Reading a Designed Interface: A Minibinder Against a DUF1573 Protein

The target is a DUF1573 domain-containing protein from unclassified Alistipes, and the binder is a helical minibinder of 93 residues.

Target sequence: MKTVKIACSLLGIAGVCLGWPGCGNGAASASPEIETDTLIDLGKFPISRDTVFNVVYRNAGTEPLQIDRIETTCGCLSVVSLRPRPLAPGDTASVRLRVHPVVPGYFEQEADLIAEGYDLPVRISVKGFGQNK

Starting binder, the first running best: QQKFKSFEEFMRYMEELLKGNPLKDFVMQMMRENYEKFKKVPSKKAYEDFTDDVGEEFHELIKKNRKHRRILYKAHQAFMHFLAQEFKRRRQQ

This is the structural model for those sequences.
């Protein structure tokens, strides 16, 4: 009987979902394809002076990569230098960061790499242990 | 950069900051015990050693309680800023 095929025509309404599921995976464009350490452990560091370090990253995508800015969770972590030009696919670069003097003890802050054309940042956690010594 | 007139005022702030957190009573008791130790710190060198020790204590707490790390870091930072303010006051007396 063809009644099941009419129900299969209602399953053609599920064909409306076909476009939707494929479109719903647009999350793949939400953040850039960057190869980097997402956790930087500075270990023990002195709190009496700035600590400067580099974060190396690679453009693992197929498009030129421009990091527009880096946003941090406090002024105690800041950007020293950032590449001003787009990074070609497959190439590597570095960003130089600074930890300003903090109180002694545990330190954990985030740096968000904000790339041109992407909605979501790449988040890097920076941790360590500040000491008076 | 909050300034507090006393440890009691600081602890009232800490109670509000930690309100609803399951570690509130533990952290506040740890701060009371460390404040009692702080009152007996005799020199700048001893103060530096003491604050490094407090830092180790908070580090271990955060390691054991990773899902609370952000609030525990805030509490630690606030406590260390308070102790620095109190130590400076002591020197000026």
């Amino acid at each position: 009987m063809k009644t099941v095929k009419i129900a299969c025509s209602l399953l053609g309404i599920a064909g409306v979902c076909l476009g939707w599921p494929g479109c719903g995976n647009g999350a793949a464009s939400a953040s850039p394809e960057i190869e980097t350490d997402t956790l930087i452990d500075l270990g023990k560091f002195p709190i009496s002076r700035d600590t400067v370090f580099n974060v190396v990253y690679r453009n693992a995508g197929t498009e030129p990569l421009q990091i527009d800015r880096i946003e941090t969770t406090c002024g105690c972590l800041s950007v020293v230098s950032l590449r001003p030009r787009p990074l070609a696919p497959g190439d590597t670069a570095s960003v130089r960061l600074r930890v300003h003097p903090v109180v002694p003890g545990y330190f954990e802050q985030e740096a968000d790499l904000i790339a041109e054309g992407y909605d979501l940042p790449v988040r890097i956690s920076v941790k360590g242990f500040g000491q008076n010594k | 950069q909050q300034k507090f007139k006393s440890f009691e005022e600081f602890m009232r702030y800490m109670e509000e900051l930690l309100k609803g957190n399951p570690l509130k009573d533990f952290v506040m008791q740890m701060m009371r015990e460390n404040y009692e130790k702080f009152k007996k710190v005799p020199s700048k060198k001893a103060y530096e050693d003491f604050t490094d020790d407090v830092g180790e204590e908070f580090h271990e707490l955060i390691k054991k309680n990773r899902k609370h790390r952000r609030i525990l870091y805030k509490a630690h930072q606030a406590f260390m800023h308070f102790l620095a303010q109190e130590f400076k006051r002591r020197r000026q007396q």

Every structure, contact and binding effect described here is computed; none has been measured.

1. Rate H59V, a substitution on helix 3 of the binder, as positive, negative or null for affinity.

Result: Negative, most likely; the predicted loss is plain. In the running best, the binder's H59 packs against Y106 and F129 of the target, two aromatic residues on strands. The model finds no reliable placement for the V59 variant, so its contacts can't be compared. One plausible reason is size: valine is smaller than histidine and offers these aromatics less surface. H59 stays.

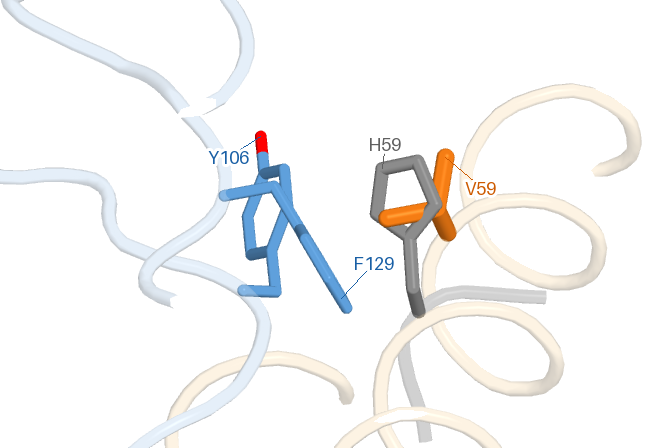
H59V on the binder, old side chain gray and new one orange, with target residues Y106 and F129 in blue. Only one of the repeated predictions is pictured each time, with dashes for its possible hydrogen bonds; the text follows the consensus of the predictions, so the two can differ.

2. Would G55A + H59Y, both on helix 3 of the binder, leave it binding the target any differently from the running best?

Result: Yes, much more strongly, by prediction. G55 makes only slight contact with the target's G105, Y106 and F129, while A55 packs against P104 and F129. Y59 covers the same two residues as H59 did, Y106 and F129. The binder's R70 also no longer sits near the like-charged R123 of the target. The added nonpolar and aromatic surface probably helps, but the two substitutions arrive together and can't be credited separately. Both carry forward in the new running best.

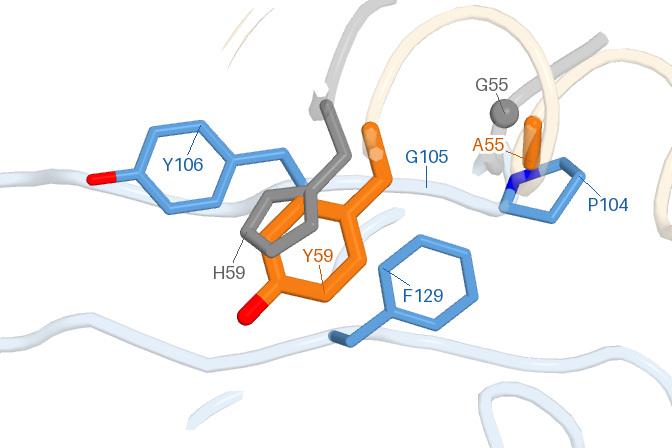
G55A + H59Y on the binder, with target residues P104, G105, Y106 and F129.

3. Would you keep the H76Q variant, changed on helix 4 of the binder, or drop it?

Result: Keep it; predicted binding improves by a large margin. H76 uses its side chain to hydrogen-bond the backbone of the target's P104. Q76 hydrogen-bonds the backbone of Y106 instead, and also packs against G105 and Y106. Glutamine is polar but uncharged, and here it seems to pair a hydrogen bond with more packing, which may explain the gain. Q76 joins A55 and Y59 in the running best.

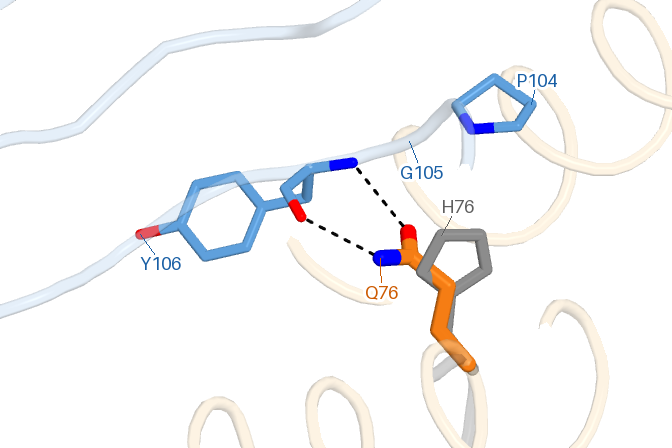
H76Q on the binder, with target residues P104, G105 and Y106.

4. Position 59 on the binder's helix 3 comes up again, now as tyrosine: how does Y59T look for binding?

Result: Poor; predicted binding deteriorates badly. Y59 packs on the target's Y106 and F129, but T59 keeps only F129. Two neighbors on the binder lose contacts as well: E56 its salt bridge with K44, and R69 its packing against E108. Threonine is much smaller than tyrosine and has no ring, so it probably leaves Y106 poorly covered. The running best keeps Y59.

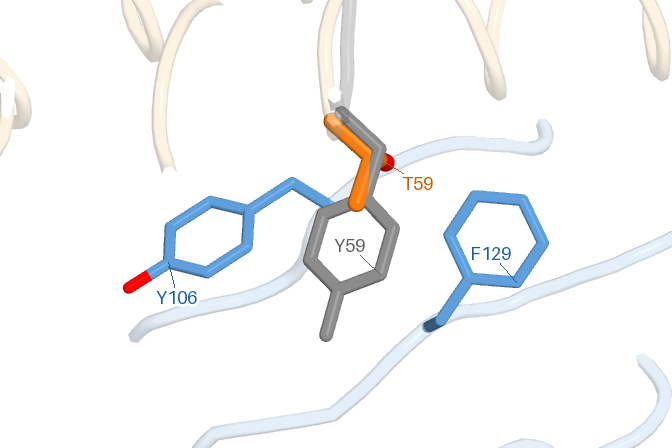
Y59T on the binder, with target residues Y106 and F129.

5. Rate E48N, on helix 3 of the binder, as positive, negative or null for affinity.

Result: Null, most likely. E48 packs on the target's N132 and hydrogen-bonds it through the binder's own backbone. N48 does both of these things too. Because the hydrogen bond doesn't come from the side chain, swapping that side chain probably matters little. The running best is unchanged.

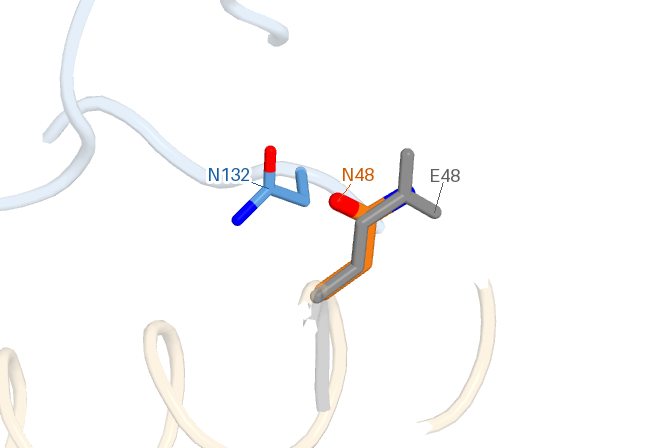
E48N on the binder, with target residue N132.

6. Would E48Y, a much larger side chain at the same helix 3 position, leave the binder binding the target any differently from the running best?

Result: No, essentially no differently, as far as the model can tell. Y48 repeats what E48 does, with packing on the target's N132 and a hydrogen bond to it from the binder's backbone. The ring brings no new target contact, which fits the absence of a predicted gain. E48 stays.

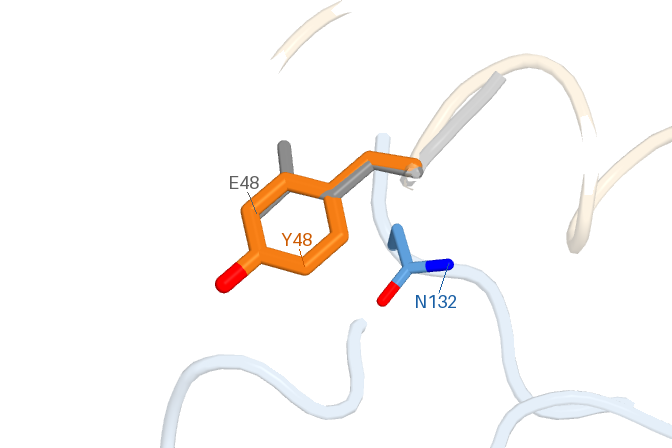
E48Y on the binder, with target residue N132.

7. Would you keep the A55V + E56M variant, with two neighboring substitutions on helix 3 of the binder, or drop it?

Result: Drop it; predicted binding suffers greatly. V55 still packs on the target's P104 and F129 and adds G105. M56 keeps the packing on F129 but loses E56's salt bridge with K44. Other binder residues lose packing too: D52 on Q131, Y59 on Y106 and R69 on E108. The bulkier V55 may disturb its surroundings, but this pair can't show which substitution is to blame. The running best keeps A55 and E56.

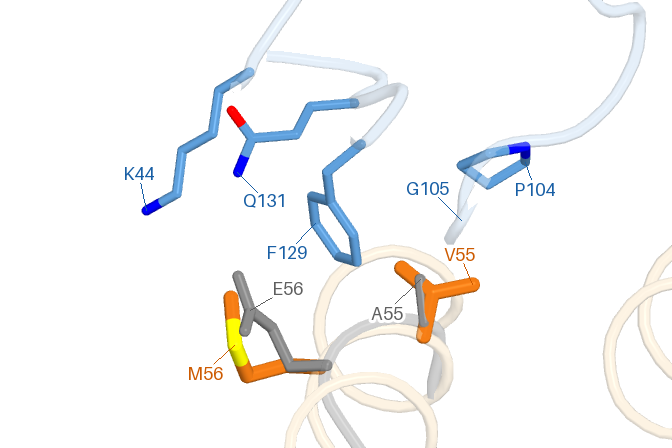
A55V + E56M on the binder, with target residues K44, P104, G105, F129 and Q131.

8. On helix 4 of the binder, how does Q77V look for binding?

Result: Unremarkable, with predicted binding unchanged. Q77 makes only slight contact with the target's V103 and Y106, and V77 has no steady contact at all. With so little at stake, trading a polar side chain for a nonpolar one probably has nothing to act on. Q77 remains.

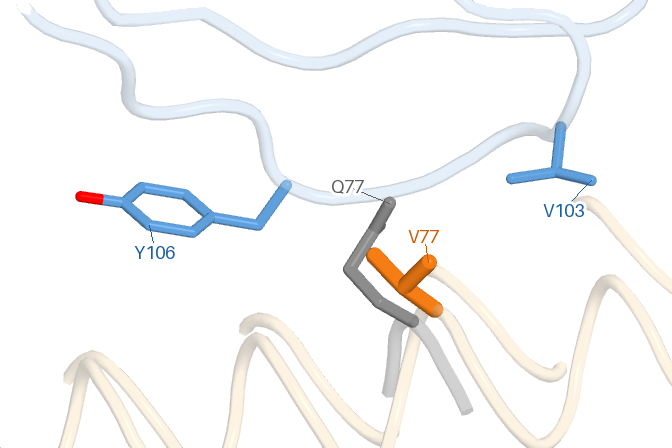
Q77V on the binder, with target residues V103 and Y106.

9. Rate E56R, which reverses a charge on helix 3 of the binder, as positive, negative or null for affinity.

Result: Null, most likely. E56 forms a salt bridge with the target's K44 and packs on F129. R56 keeps the packing but, being positive, can't pair with a lysine. Meanwhile the binder's D49 gains a salt bridge with K133 of the target, which may offset the loss. E56 stays in the running best, though its salt bridge looks less essential than one might assume.

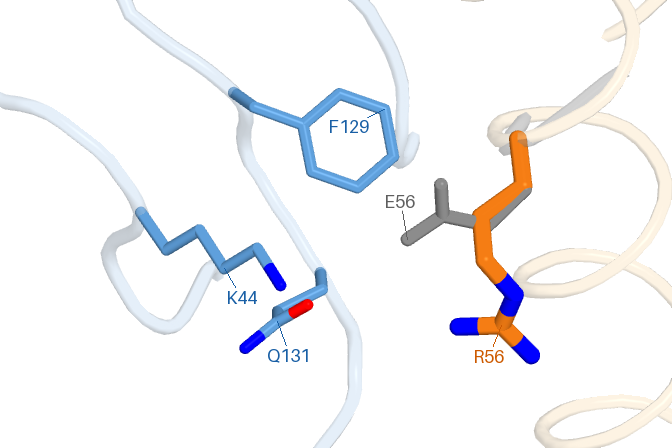
E56R on the binder, with target residues K44, F129 and Q131.

10. Would D49F + T51S + E56A, all on helix 3, leave the binder binding the target any differently from the running best?

Result: Yes, much more weakly, by prediction. F49 has no steady target contact, where D49 lightly touched K133. S51 keeps T51's hydrogen bond to N132 and packs on P104 and N132. A56 loses the salt bridge with K44 and nearly all contact with F129. Removing both charge and bulk at position 56 may contribute, but three substitutions at once leave the cause open. None is carried forward.

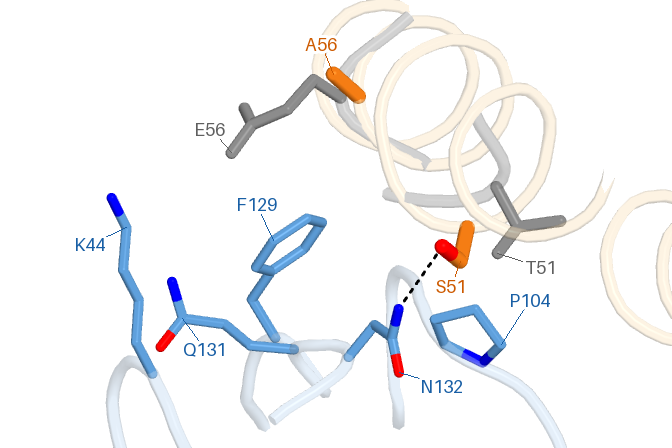
T51S and E56A on the binder, with target residues K44, P104, F129, Q131 and N132.

11. Would you keep the E56H + R69Q variant, which changes helices 3 and 4 of the binder, or drop it?

Result: Drop it; binding is predicted to suffer, plainly though not drastically. H56 loses the salt bridge with the target's K44 and barely reaches F129. R69 packs on Y106 and E108 and forms a salt bridge with E108, whereas Q69 keeps just a hydrogen bond to E108. The binder's Y73 also stops packing on F107. Neutral glutamine can't match arginine's charge opposite a glutamate, a likely part of the loss, but the pair isn't separated. Both original residues stay.

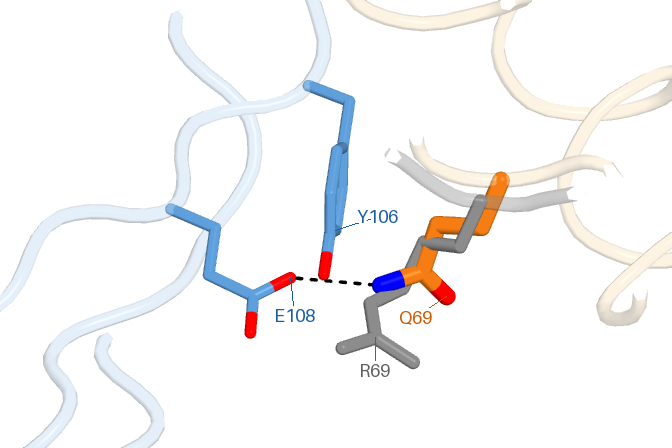
R69Q on the binder, with target residues Y106 and E108.

12. Now a pair on helix 3 of the binder: how does D52Q + Y59L look for binding?

Result: Unremarkable, with predicted binding unchanged. D52 packs on the target's Q131 and N132, and its side chain hydrogen-bonds N132 and the backbone of N132 and K133. Q52 keeps the packing on Q131 and the bond to the backbone of N132. L59 packs on F129 but not Y106, and the binder's E56 loses its salt bridge with K44. These losses would suggest a cost, and the contacts don't explain why none is predicted. The running best keeps D52 and Y59.

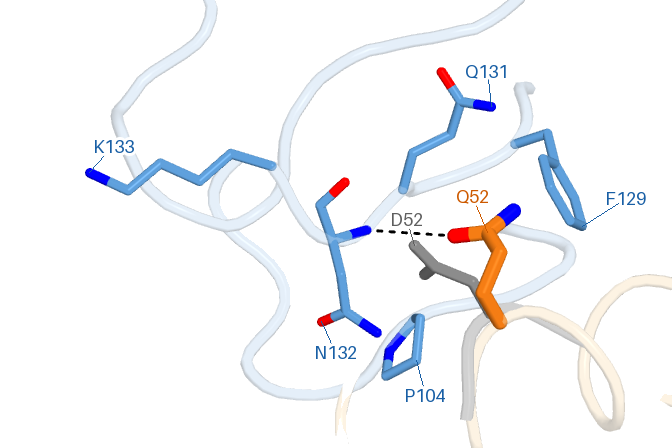
D52Q on the binder, with target residues P104, F129, Q131, N132 and K133.

13. Rate Y47F + R66E + Y73F, spread over helix 3, a loop and helix 4 of the binder, as positive, negative or null for affinity.

Result: Positive, most likely, by a plain margin. Positions 47 and 66 have no steady target contact before or after. Y73 packs on the target's Y106 and F107 and hydrogen-bonds Q109; F73 gives up that bond but packs on Y106, F107 and E108. The less polar ring may suit this aromatic patch better, though the three substitutions aren't tested apart. All three carry forward, so the running best now has F47, E66 and F73 alongside A55, Y59 and Q76.

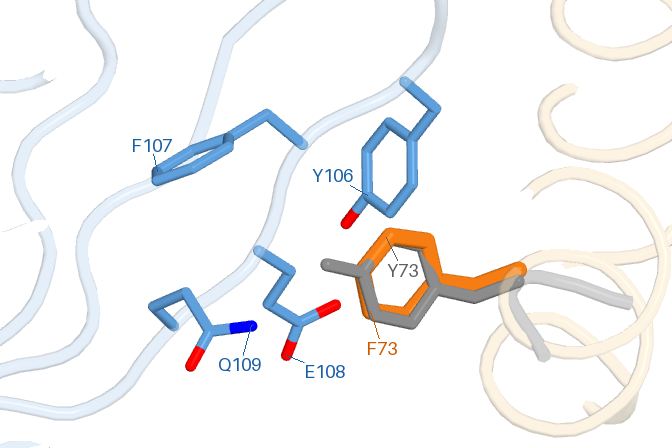
Y73F on the binder, with target residues Y106, F107, E108 and Q109.

14. Would D52F + Y59F + R69I, on helices 3 and 4, leave the binder binding the target any differently from the running best?

Result: Yes, much more weakly, by prediction. The model gives no dependable placement for this variant, so its new contacts are unknown. What is at risk is clear: D52's hydrogen bonds to the target's N132 and K133, Y59's packing on Y106 and F129, and R69's salt bridge with E108. Phenylalanine and isoleucine can't replace the charges of D52 and R69, a probable factor, but the three effects can't be divided. All three original residues stay.

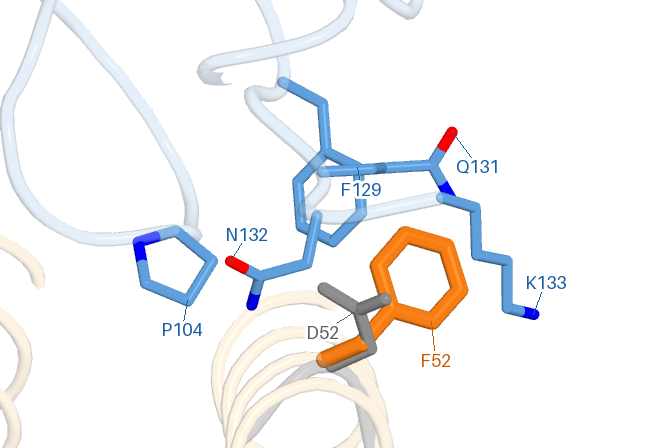
D52F laid onto the earlier design's pose, with target residues P104, F129, Q131, N132 and K133.

15. Would you keep the D52F + Q77T variant, changed on helices 3 and 4 of the binder, or drop it?

Result: Drop it; predicted binding suffers severely. Again no trustworthy placement emerges, so there are no new contacts to read. D52 had packed on the target's Q131, N132 and K133 and hydrogen-bonded the last two, while Q77 barely met V103 and Y106. Replacing an acid with a nonpolar ring beside polar N132 and K133 is the likelier problem, although Q77T isn't tested alone. D52 and Q77 stay.

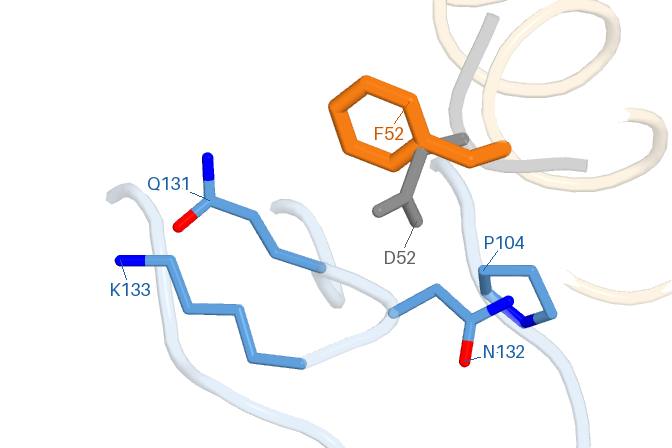
D52F on the binder, with target residues P104, Q131, N132 and K133.

16. Back on helix 3 of the binder, how does E48D look for binding?

Result: Unremarkable, with predicted binding unchanged. D48 keeps the packing on the target's N132 and the hydrogen bond made to it by the binder's backbone. The charge is the same and the side chain only slightly shorter, so little change is to be expected. E48 remains.

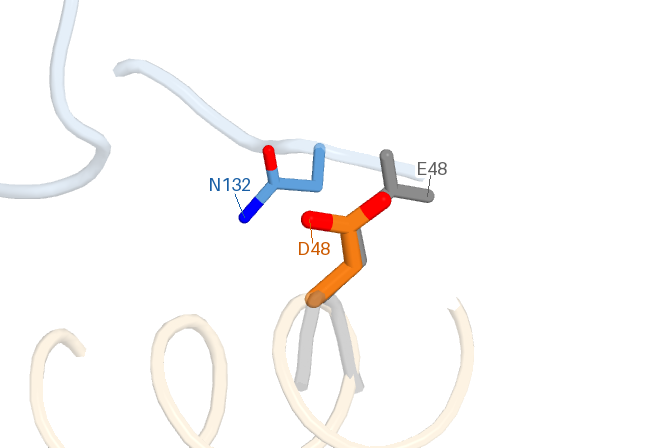
E48D on the binder, with target residue N132.

17. Rate E48K + R70Q, on helices 3 and 4 of the binder, as positive, negative or null for affinity.

Result: Null, most likely. K48 holds on to N132 of the target just as E48 does, by packing and through the binder's backbone. R70 forms salt bridges with E108 and E110; Q70 has only a hydrogen bond to E108. That remaining polar contact may be enough, since no cost is predicted for the pair. The running best keeps E48 and R70.

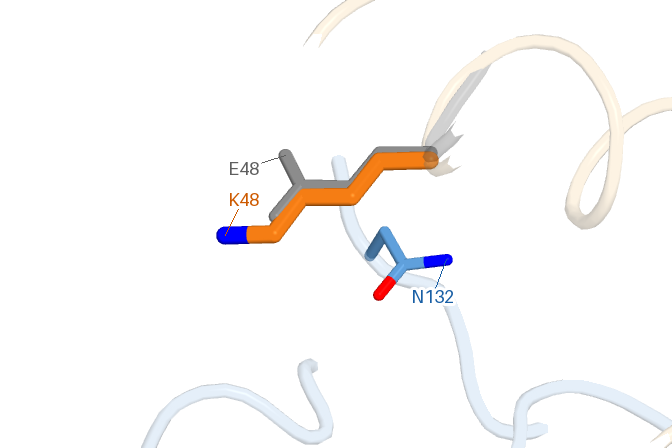
E48K on the binder, with target residue N132.

18. Would Y59L + Q76F, on helices 3 and 4, leave the binder binding the target any differently from the running best?

Result: Yes, more weakly, by a plain predicted margin. L59 packs on the target's F129 but loses Y106. F76 packs on P104 and G105, yet gives up Q76's packing on Y106 and its hydrogen bond to the backbone there. Phenylalanine's side chain can't form that bond, a likely contributor, but the two substitutions aren't separated. Y59 and Q76 stay.

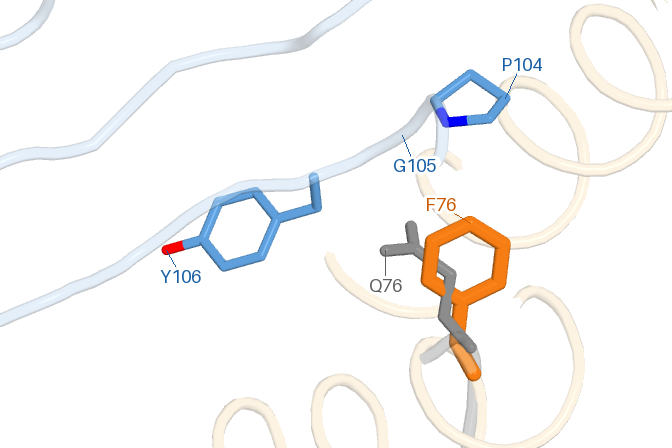
Q76F on the binder, with target residues P104, G105 and Y106.

19. Would you keep the A55V + E56D variant, on helix 3 of the binder, or drop it?

Result: Drop it; predicted binding suffers heavily. V55 packs on the target's P104 and G105 but no longer on F129. D56 has no steady contact, so both the salt bridge with K44 and the packing on F129 are gone. Nearby, the binder's D52 loses Q131, while Y59 and R69 both lose Y106. Aspartate is shorter than glutamate and may not reach, but V55 could matter equally. A55 and E56 stay.

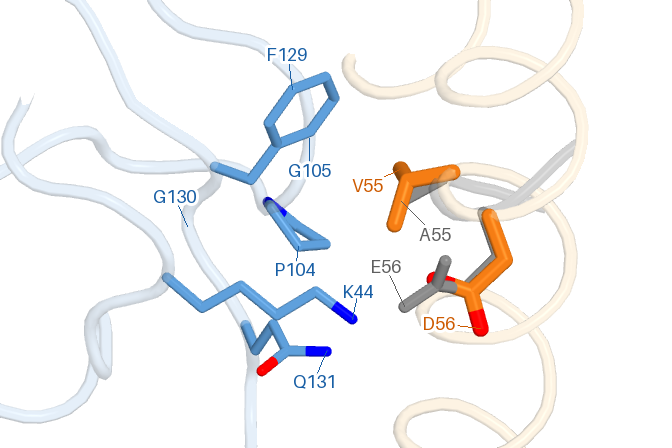
A55V + E56D on the binder, with target residues K44, P104, G105, F129, G130 and Q131.

The overall best is therefore the variant from trial 13, predicted to bind far more strongly than the starting design. It carries Y47F, G55A, H59Y, R66E, Y73F and H76Q.

Final binder: QQKFKSFEEFMRYMEELLKGNPLKDFVMQMMRENYEKFKKVPSKKAFEDFTDDVAEEFYELIKKNEKHRRILFKAQQAFMHFLAQEFKRRRQQ

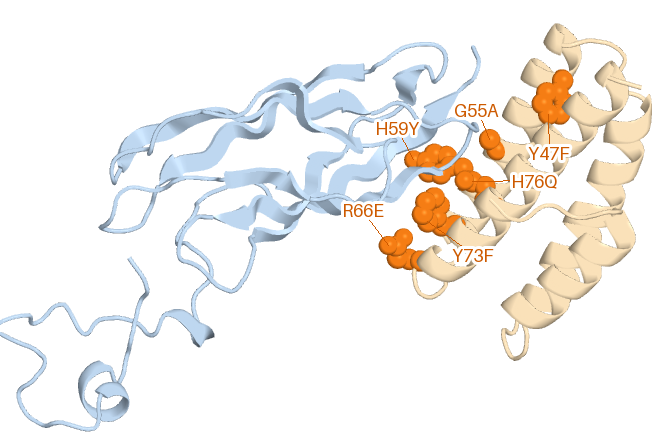
The whole final complex, target in pale blue and binder in pale orange, with side chains that differ from the start as orange spheres.

What does this target want from a binder? The predictions favor a broad side chain at position 59, over the target's Y106 and F129. Tyrosine serves well and threonine poorly; leucine passes in one pair and sits in a weaker one. Next to it, small alanine at 55 belongs to a strong design, while valine appears in two poor ones, each time with a change at 56.

On helix 4, the predictions favor glutamine at 76, which both packs on and hydrogen-bonds Y106. Phenylalanine at 73 suits the patch of Y106, F107 and E108, though its benefit is shared with two other substitutions. Arginine at 69 faces E108, and both variants that remove it do worse, always in company. Arginine at 70 looks more replaceable.

At the N132 and K133 end, position 52 calls for a polar side chain: aspartate works and glutamine is tolerated in a pair, but both variants with phenylalanine fare very badly. Position 48 accepts almost anything, because its hydrogen bond comes from the backbone. Glutamate at 56 pairs with K44, yet arginine alone costs nothing there, so that salt bridge is useful rather than proven essential.

The things to avoid, then, are small side chains at 59, nonpolar ones at 52, and probably added bulk at 55.